Biochemist: A phenylalanine on a helix sits in the middle of this site. The target is the flagellar biosynthesis repressor FlbT from an unclassified Tardiphaga, and the binder is a 68-residue minibinder.

Target sequence: MPLKMTLEPQEWFMVGDTKVVNIWNEKAKLRIDGAAPILRQAHTMSEQDTDTPAKRVYLAVQLLYLGMTSNPEKYFILVESLLKENPAAGDTVRKANEQVAAGSYYGALREYRKIIEPRTALDIGG

Starting binder: DNNWETQDPSDPVLKAIEKKYGIEIIRARRDEKKGEFLMLVRKKGRTYLALLTPNGIRFAPAAASSSQ

In silico complex, binder last:
Amino acid sequence: MPLKMTLEPQEWFMVGDTKVVNIWNEKAKLRIDGAAPILRQAHTMSEQDTDTPAKRVYLAVQLLYLGMTSNPEKYFILVESLLKENPAAGDTVRKANEQVAAGSYYGALREYRKIIEPRTALDIGG
Amino acid sequence: DNNWETQDPSDPVLKAIEKKYGIEIIRARRDEKKGEFLMLVRKKGRTYLALLTPNGIRFAPAAASSSQ
């Protein structure tokens, strides 16, 4: 499925385990054809930033999504920790688990972003 | 390094797994290298993510039940 994106100077995205950076001094417009997993810089979690259980789960799903691992065992461990510390995440985990089982890892990332980046009341006014 | 392949729920292997562990498999993907299964399953009315390895089956909580 083709994907179109615009990159600001020095902005990057991941294609699988590979980073693509706009080293131009102007915007770059790209069209990406293919099935490779894409993840924009703004949605990429780095290990040093995983200071909550939800962020640690997010990173585990990110590695599965980008094909940097095929082993889901860390996801199981980290989800258990998330629910222990934040039982209110149960509905989010249920939806994300359905997507992990289906291999729809990008959808699972979107679910976990809901509790990492909670929606504000101002977003509804738009 | 994603080796997981979607399986047909009517596959006899999946039916045998259902019987062995007392689960209903809603969907399954199989890792061809390791022969492991990553599944969405139902057991006693609850939905779980499950991983089947040679060492057995592991369940992740799908959601904490609020049933009294």
């Amino acid at each position: 499925m083709p994907l179109k994106m615009t990159l600001e100077p020095q902005e990057w995205f991941m294609v699988g385990d590979t980073k693509v950076v706009n080293i131009w001094n102007e915007k770059a417009k790209l069209r990406i054809d293919g099935a490779a997993p894409i993840l924009r810089q703004a949605h990429t979690m780095s290990e040093q930033d995983t200071d909550t259980p939800a962020k640690r789960v997010y990173l585990a799903v990110q590695l599965l999504y980008l094909g940097m691992t095929s082993n889901p065992e860390k996801y199981f461990i980290l989800v258990e920790s998330l629910l222990k510390e934040n039982p209110a995440a149960g509905d989010t985990v249920r939806k994300a688990n359905e997507q992990v089982a289906a291999g729809s890892y990008y959808g699972a990332l979107r679910e976990y972003r809901k509790i990492i980046e909670p929606r504000t009341a101002l977003d509804i006014g738009g | 390094d994603n080796n997981w392949e979607t399986q047909d729920p009517s596959d006899p292997v999946l039916k045998a797994i259902e019987k062995k562990y007392g689960i209903e498999i809603i969907r399954a993907r199989r890792d061809e290298k390791k022969g492991e299964f990553l599944m969405l399953v139902r057991k006693k009315g609850r939905t779980y993510l499950a991983l089947l390895t040679p060492n057995g089956i592991r369940f992740a909580p799908a959601a904490a039940s609020s049933s009294q």

How do they meet?

Structural biologist: That phenylalanine is target F76, and binder L38, L49, L51, R58 and A60 gather around it from three strands. Binder R27 and R29 reach the helix end near target A101, while binder W4 meets the loop carrying target S70 and P72. All structures and outcomes here are computed, not measured by experiment.

Biochemist: Each trial is compared with the incumbent, the best design so far. What does the first, binder L49A/L51M, do?

Structural biologist: Predicted affinity decreases sharply. L49 normally nestles among target Y75, F76, N97, V100 and A101, and L51 covers target P72, E73 and F76. The variant cannot be placed reliably. Alanine probably leaves a hydrophobic gap, but the two substitutions cannot be separated.

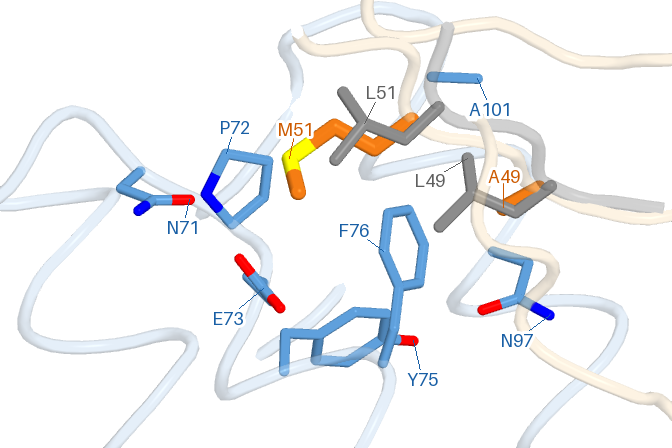
L49A/L51M near target P72, F76 and N97, with old side chains gray, new ones orange and target residues blue. In every panel, a dashed line is a polar contact in that particular model; only those that persist from model to model count as bonds in the text.

Biochemist: What about L49F alone?

Structural biologist: It is predicted to be strongly deleterious, and no dependable binding mode emerges. Phenylalanine is still hydrophobic, so I infer that its rigid ring fits poorly where leucine lies between target F76 and A101.

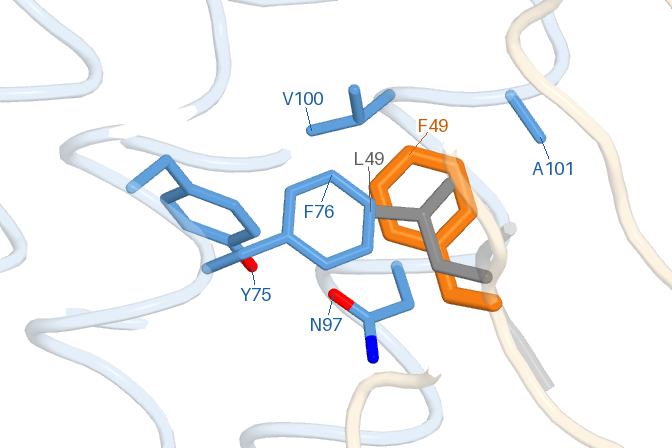
L49F among target Y75, F76, N97, V100 and A101.

Biochemist: And W4R, in the binder's opening loop?

Structural biologist: That is predicted to be neutral, so W4 stays. Arginine keeps the hydrogen bond to the backbone of target S70, although both this position and binder L38 lose contact with target P72. The indole's packing seems dispensable here.

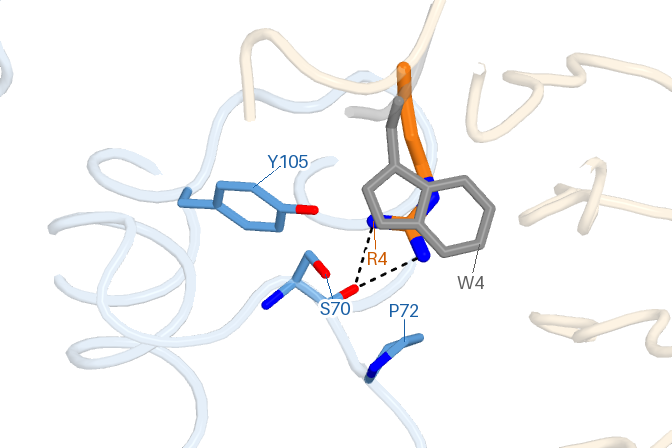
W4R beside target S70, P72 and Y105.

Biochemist: How does D1N/L49Y fare?

Structural biologist: Computed binding goes down steeply, leaving the binder's placement uncertain. D1 has no lasting target contact, whereas tyrosine brings a ring and a hydroxyl into leucine's largely nonpolar niche. Given L49F, I suspect the tyrosine, though this pair does not isolate it.

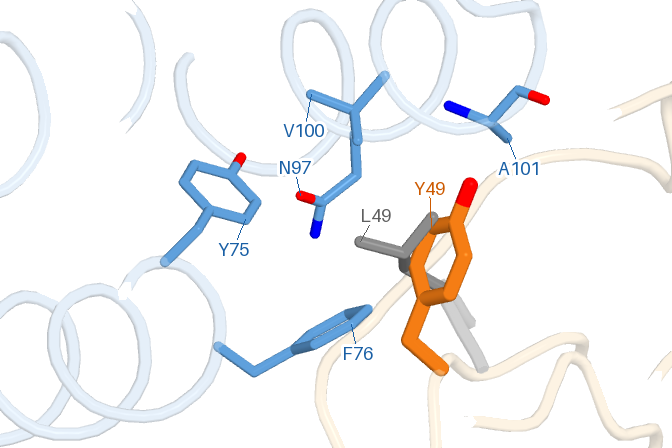
L49Y among target Y75, F76, N97 and V100.

Biochemist: What happens next door, with A50R?

Structural biologist: It is predicted to destabilize the complex severely. A50 only grazes target F76, and the variant has no trustworthy arrangement to inspect. A long, charged side chain may disturb the binder's own packing around its third strand, but the contacts cannot establish that.

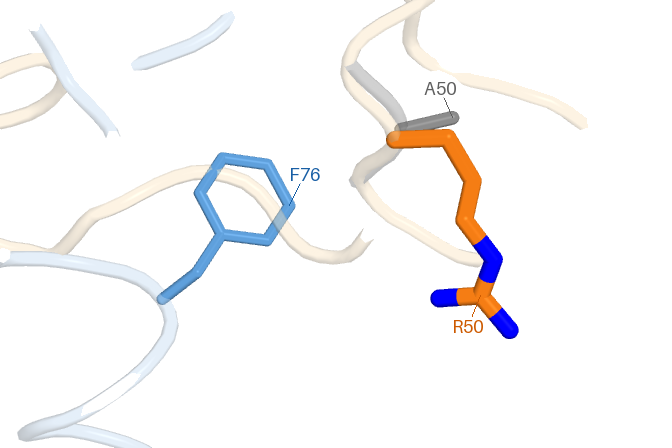
A50R laid onto the earlier design's pose, beside target F76.

Biochemist: And R29F, on the first strand?

Structural biologist: Predicted affinity decreases greatly. R29 hydrogen-bonds to target Y105 and the backbone of V100 and A101, and lies against A102 and G103. Arginine suits a helix end, where carbonyls lack partners. Phenylalanine cannot donate those bonds, and the binder docks differently, with F29 against target F76 and E80.

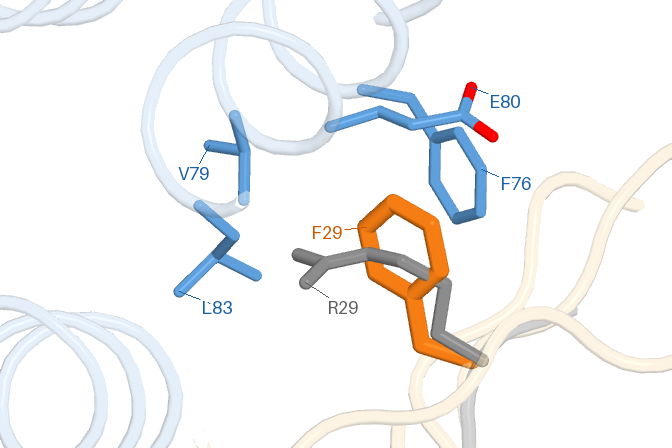
R29F with the old binder laid onto the new pose, near target F76 and E80.

Biochemist: What does L38K do on the second strand?

Structural biologist: It is predicted to be highly deleterious. Leucine rests on target P72 and F76, and with lysine the complex has no well-defined geometry. Burying a charge against two nonpolar rings is the likely cost.

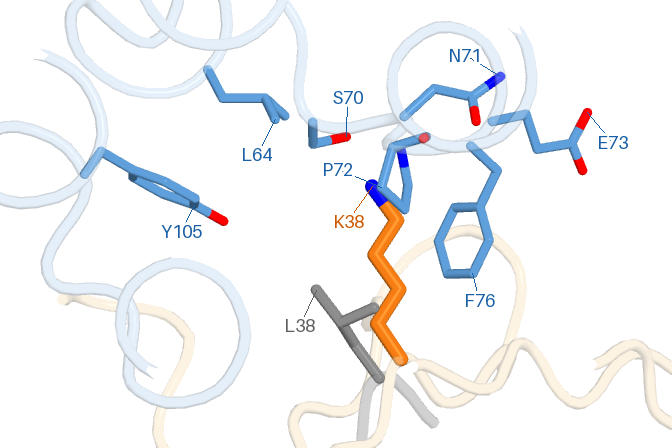
L38K laid onto the earlier design's pose, near target P72, E73 and F76.

Biochemist: How about R29N/A62G?

Structural biologist: Computed binding goes down. Asparagine keeps only the bond to the backbone of target A101, probably lacking arginine's reach. Glycine loses the backbone hydrogen bond that A62 makes with target R94. Binder W4 also loses its bond to target S70, and binder L38 its contact with target P72. Either substitution could contribute.

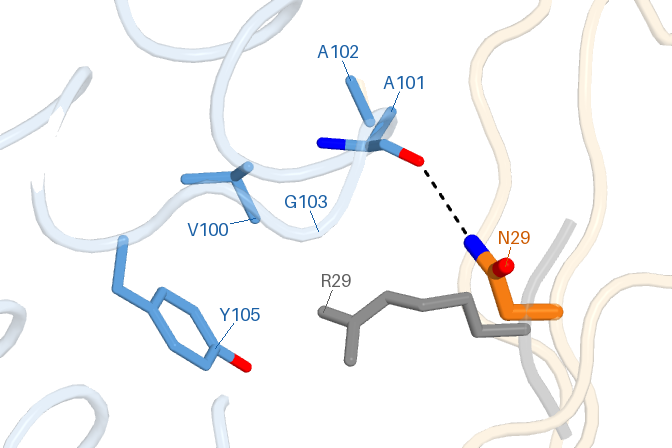
R29N beside target V100, A101 and Y105.

Biochemist: And A64N, in the binder's tail?

Structural biologist: Predicted affinity is essentially unchanged. Alanine just brushes target G90, and asparagine finds no steady partner, so little is at stake. Elsewhere, binder E36 comes close to the like charge of target E73. The starting design remains the incumbent.

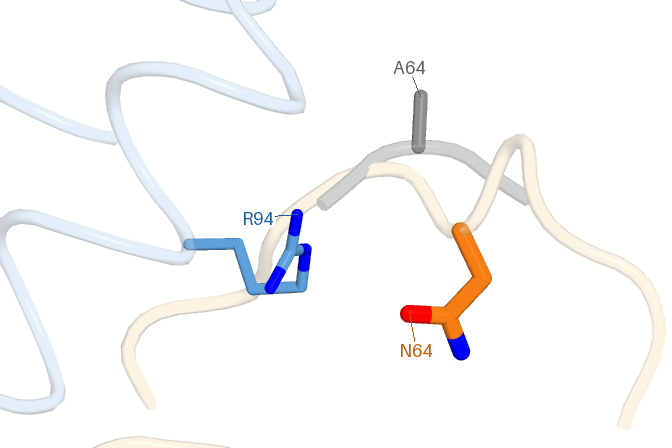
A64N with the old binder laid onto the new pose, near target R94.

Biochemist: What comes of E36M?

Structural biologist: Predicted affinity increases, making this the new incumbent. Glutamate has no stable contact from this second-strand position, while methionine lightly meets target N71, P72 and E73. Binder K34 also gains a hydrogen bond to target S70. Removing a negative charge near E73 may matter as much as the modest new contact.

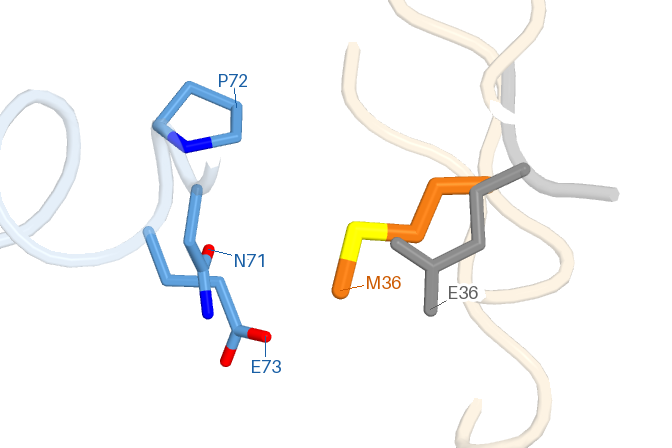
E36M beside target N71, P72 and E73.

Biochemist: With M36 carried forward, what does L38F do?

Structural biologist: Computed binding holds about level, and L38 is retained. The ring preserves contact with target P72 and F76 and adds V100, while binder R29 slips off target A102. This position apparently accepts extra hydrophobic bulk far more readily than charge.

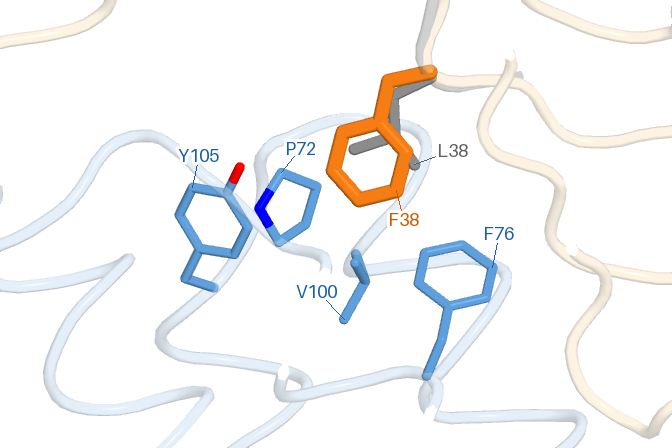
L38F near target P72, F76 and V100.

Biochemist: And R29V?

Structural biologist: It is predicted to be deleterious. Valine scarcely reaches target A101 and makes none of arginine's hydrogen bonds. Binder W4 and K34 also let go of the target's S70 loop. Binder M36 and L38 gain some packing, seemingly too little to replace the polar attachments.

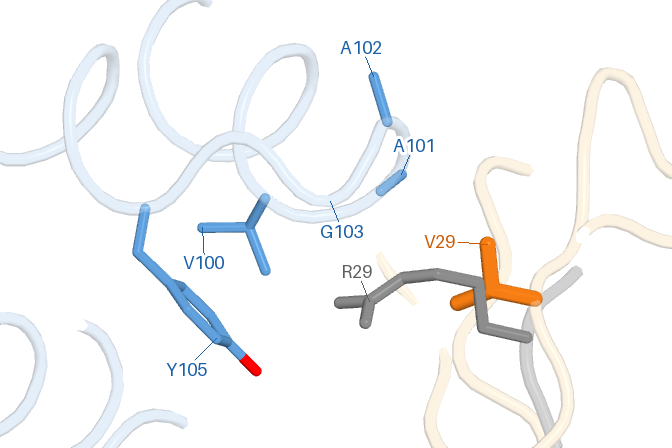
R29V beside target V100, A101 and Y105.

Biochemist: What about L49A/P61E?

Structural biologist: Computed binding goes down a long way. Alanine still meets target F76 and N97 but loses Y75, V100 and A101. Glutamate only skims target L83, where proline sat snugly, and binder R27 and R29 lose contacts with target A101. Binder M36 and T53 gain contacts without rescuing it. An underfilled niche at position 49 is again plausible, although L49A is not isolated here either.

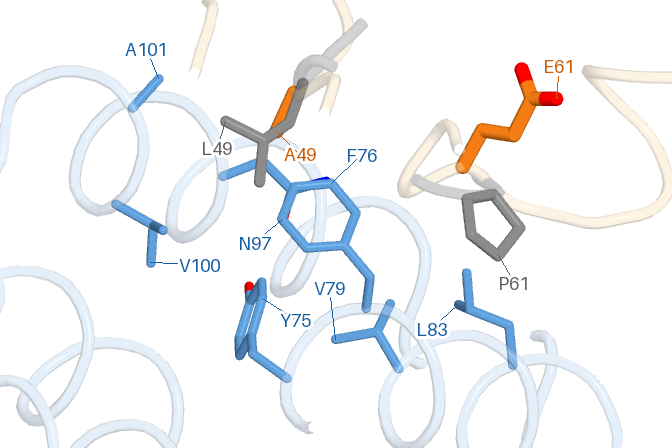
L49A/P61E near target F76, L83, N97 and A101.

Biochemist: How does K34Y/L51K turn out?

Structural biologist: The pair is predicted to destabilize the complex greatly. K51 forms a salt bridge with target E73 and still meets F76, but gives up leucine's contact with P72. Y34 loses the hydrogen bond to target S70. Perhaps the salt bridge cannot repay stripping water from lysine beside F76, though both substitutions may contribute.

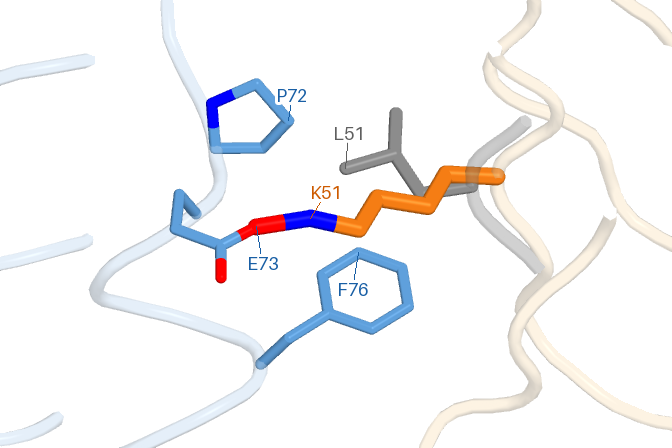
L51K beside target P72, E73 and F76.

Biochemist: And D31N/A64S?

Structural biologist: This is predicted to be beneficial, and both substitutions join the incumbent. Position 31 grazes target S70 before and after, serine brushes target P87 and G90, and binder K34 loses its bond to S70. Those contacts do not explain the gain. Shedding another negative charge might help, but neither substitution can take sole credit.

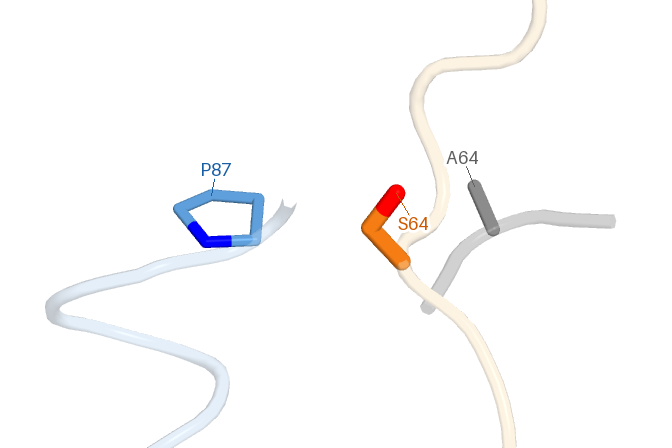
A64S near target P87.

Biochemist: What does M36I do on that background?

Structural biologist: Predicted affinity decreases, so M36 stays. In this incumbent, methionine lies against target E73, whereas isoleucine makes only glancing contact with P72. Binder P61 gains contact with target E80, but the shorter, branched side chain at position 36 seems to lack the necessary reach.

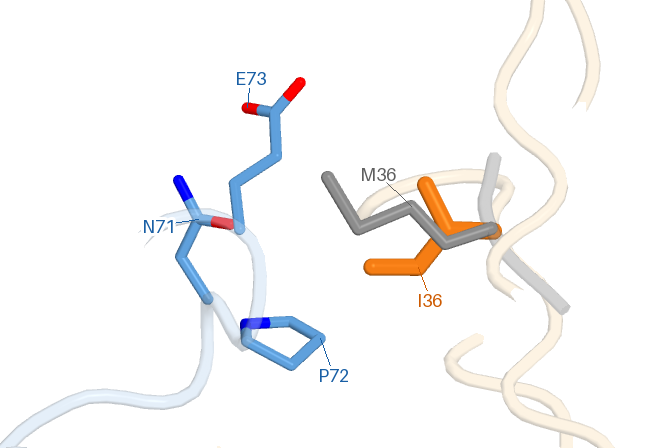
M36I beside target N71, P72 and E73.

Biochemist: And P61W/A62V, just beyond the fourth strand?

Structural biologist: Together they are predicted to destabilize the complex. Tryptophan trades proline's close fit on target L83 for faint contacts with L83 and V93. Valine settles against target R94 and N97, whereas A62 by now only skims target G90. The added bulk brings no net benefit, though I cannot apportion the loss.

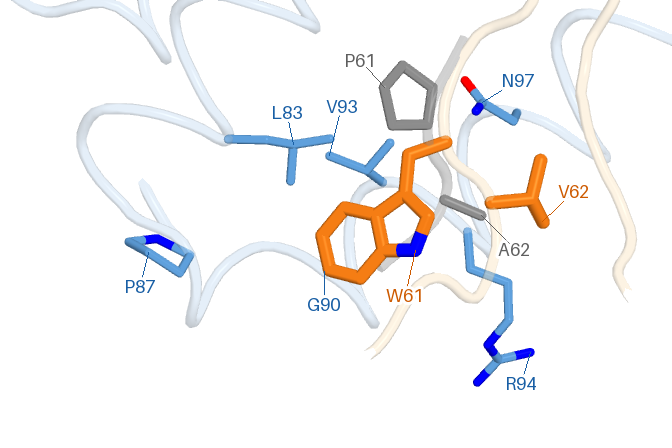
P61W/A62V near target L83, V93, R94 and N97.

Biochemist: What happens with N31L?

Structural biologist: Computed binding goes down sharply. Asparagine hardly contacts target S70, while leucine presses onto P72. Binder W4 and L38 both lose that proline, and W4 loses its bond to S70. Despite new contacts elsewhere with target V100 and E80, leucine appears to cost more by displacing its neighbors than it adds.

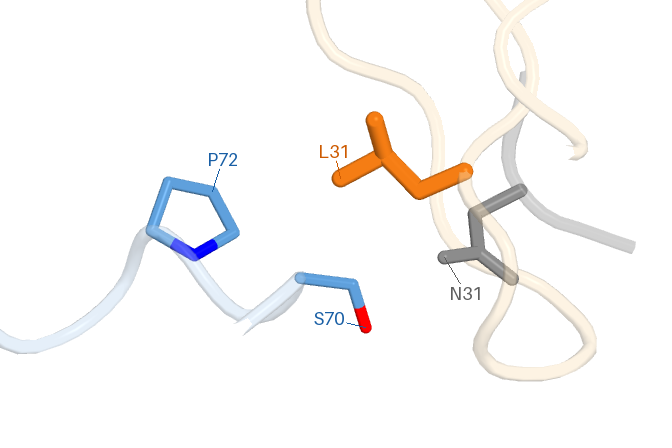
N31L beside target S70 and P72.

Biochemist: And F59Y, on the fourth strand?

Structural biologist: It is predicted to stabilize the complex and is kept. Either ring only grazes target F76, but the backbone of binder A60 gains a hydrogen bond to target N97 as binder P61 leaves target L83. The benefit may be indirect, through a small shift of the strand.

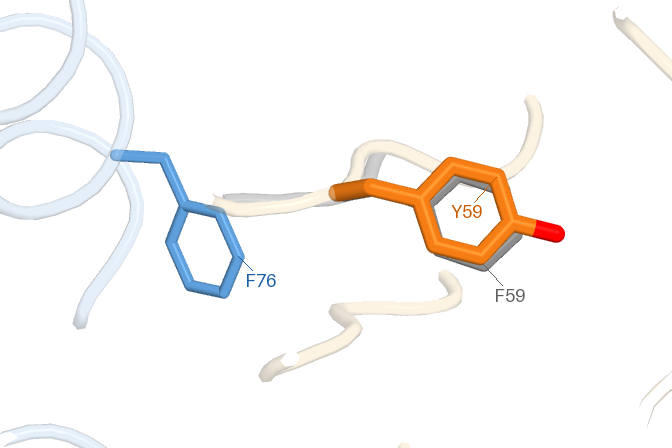
F59Y beside target F76.

Biochemist: Which design comes out best overall?

Structural biologist: The one carrying D31N/E36M/F59Y/A64S. Its predicted affinity is far above that of the start, and its interface is modelled with confidence.

Final binder: DNNWETQDPSDPVLKAIEKKYGIEIIRARRNEKKGMFLMLVRKKGRTYLALLTPNGIRYAPAASSSSQ

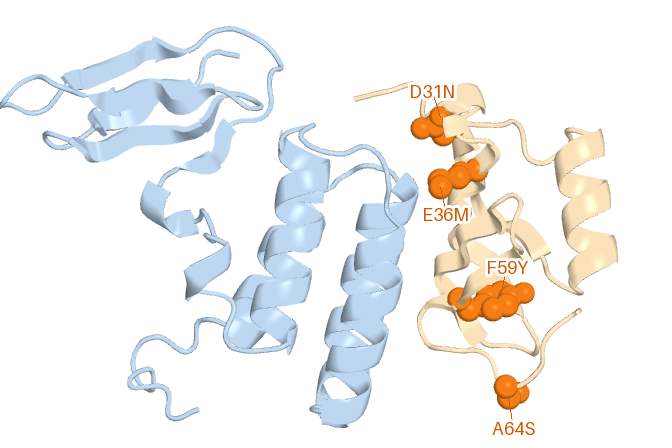
The final complex, with the target pale blue, the binder pale orange and side chains that differ from the start as orange spheres.

Biochemist: So what does this target want from a binder?

Structural biologist: The predictions favor a hydrophobic face around target F76 and P72, built from binder L38, L49 and L51 and flanked by R58 and A60. Leucine is preferred at 49, where every design with a smaller or aromatic residue fares much worse. Position 38 accepts leucine or phenylalanine. Leucine is the safest choice at 51, although the evidence there comes from paired substitutions.

Around that face, they favor binder R29 for hydrogen bonds at the target's helix end, a hydrogen-bond donor at 4, and a long, uncharged methionine at 36 beside target E73. Binder Y59 helps, as do N31 and S64 taken together. They disfavor lysine in the hydrophobic face, arginine at binder position 50, and leucine at 31, where a new contact comes at the expense of established ones.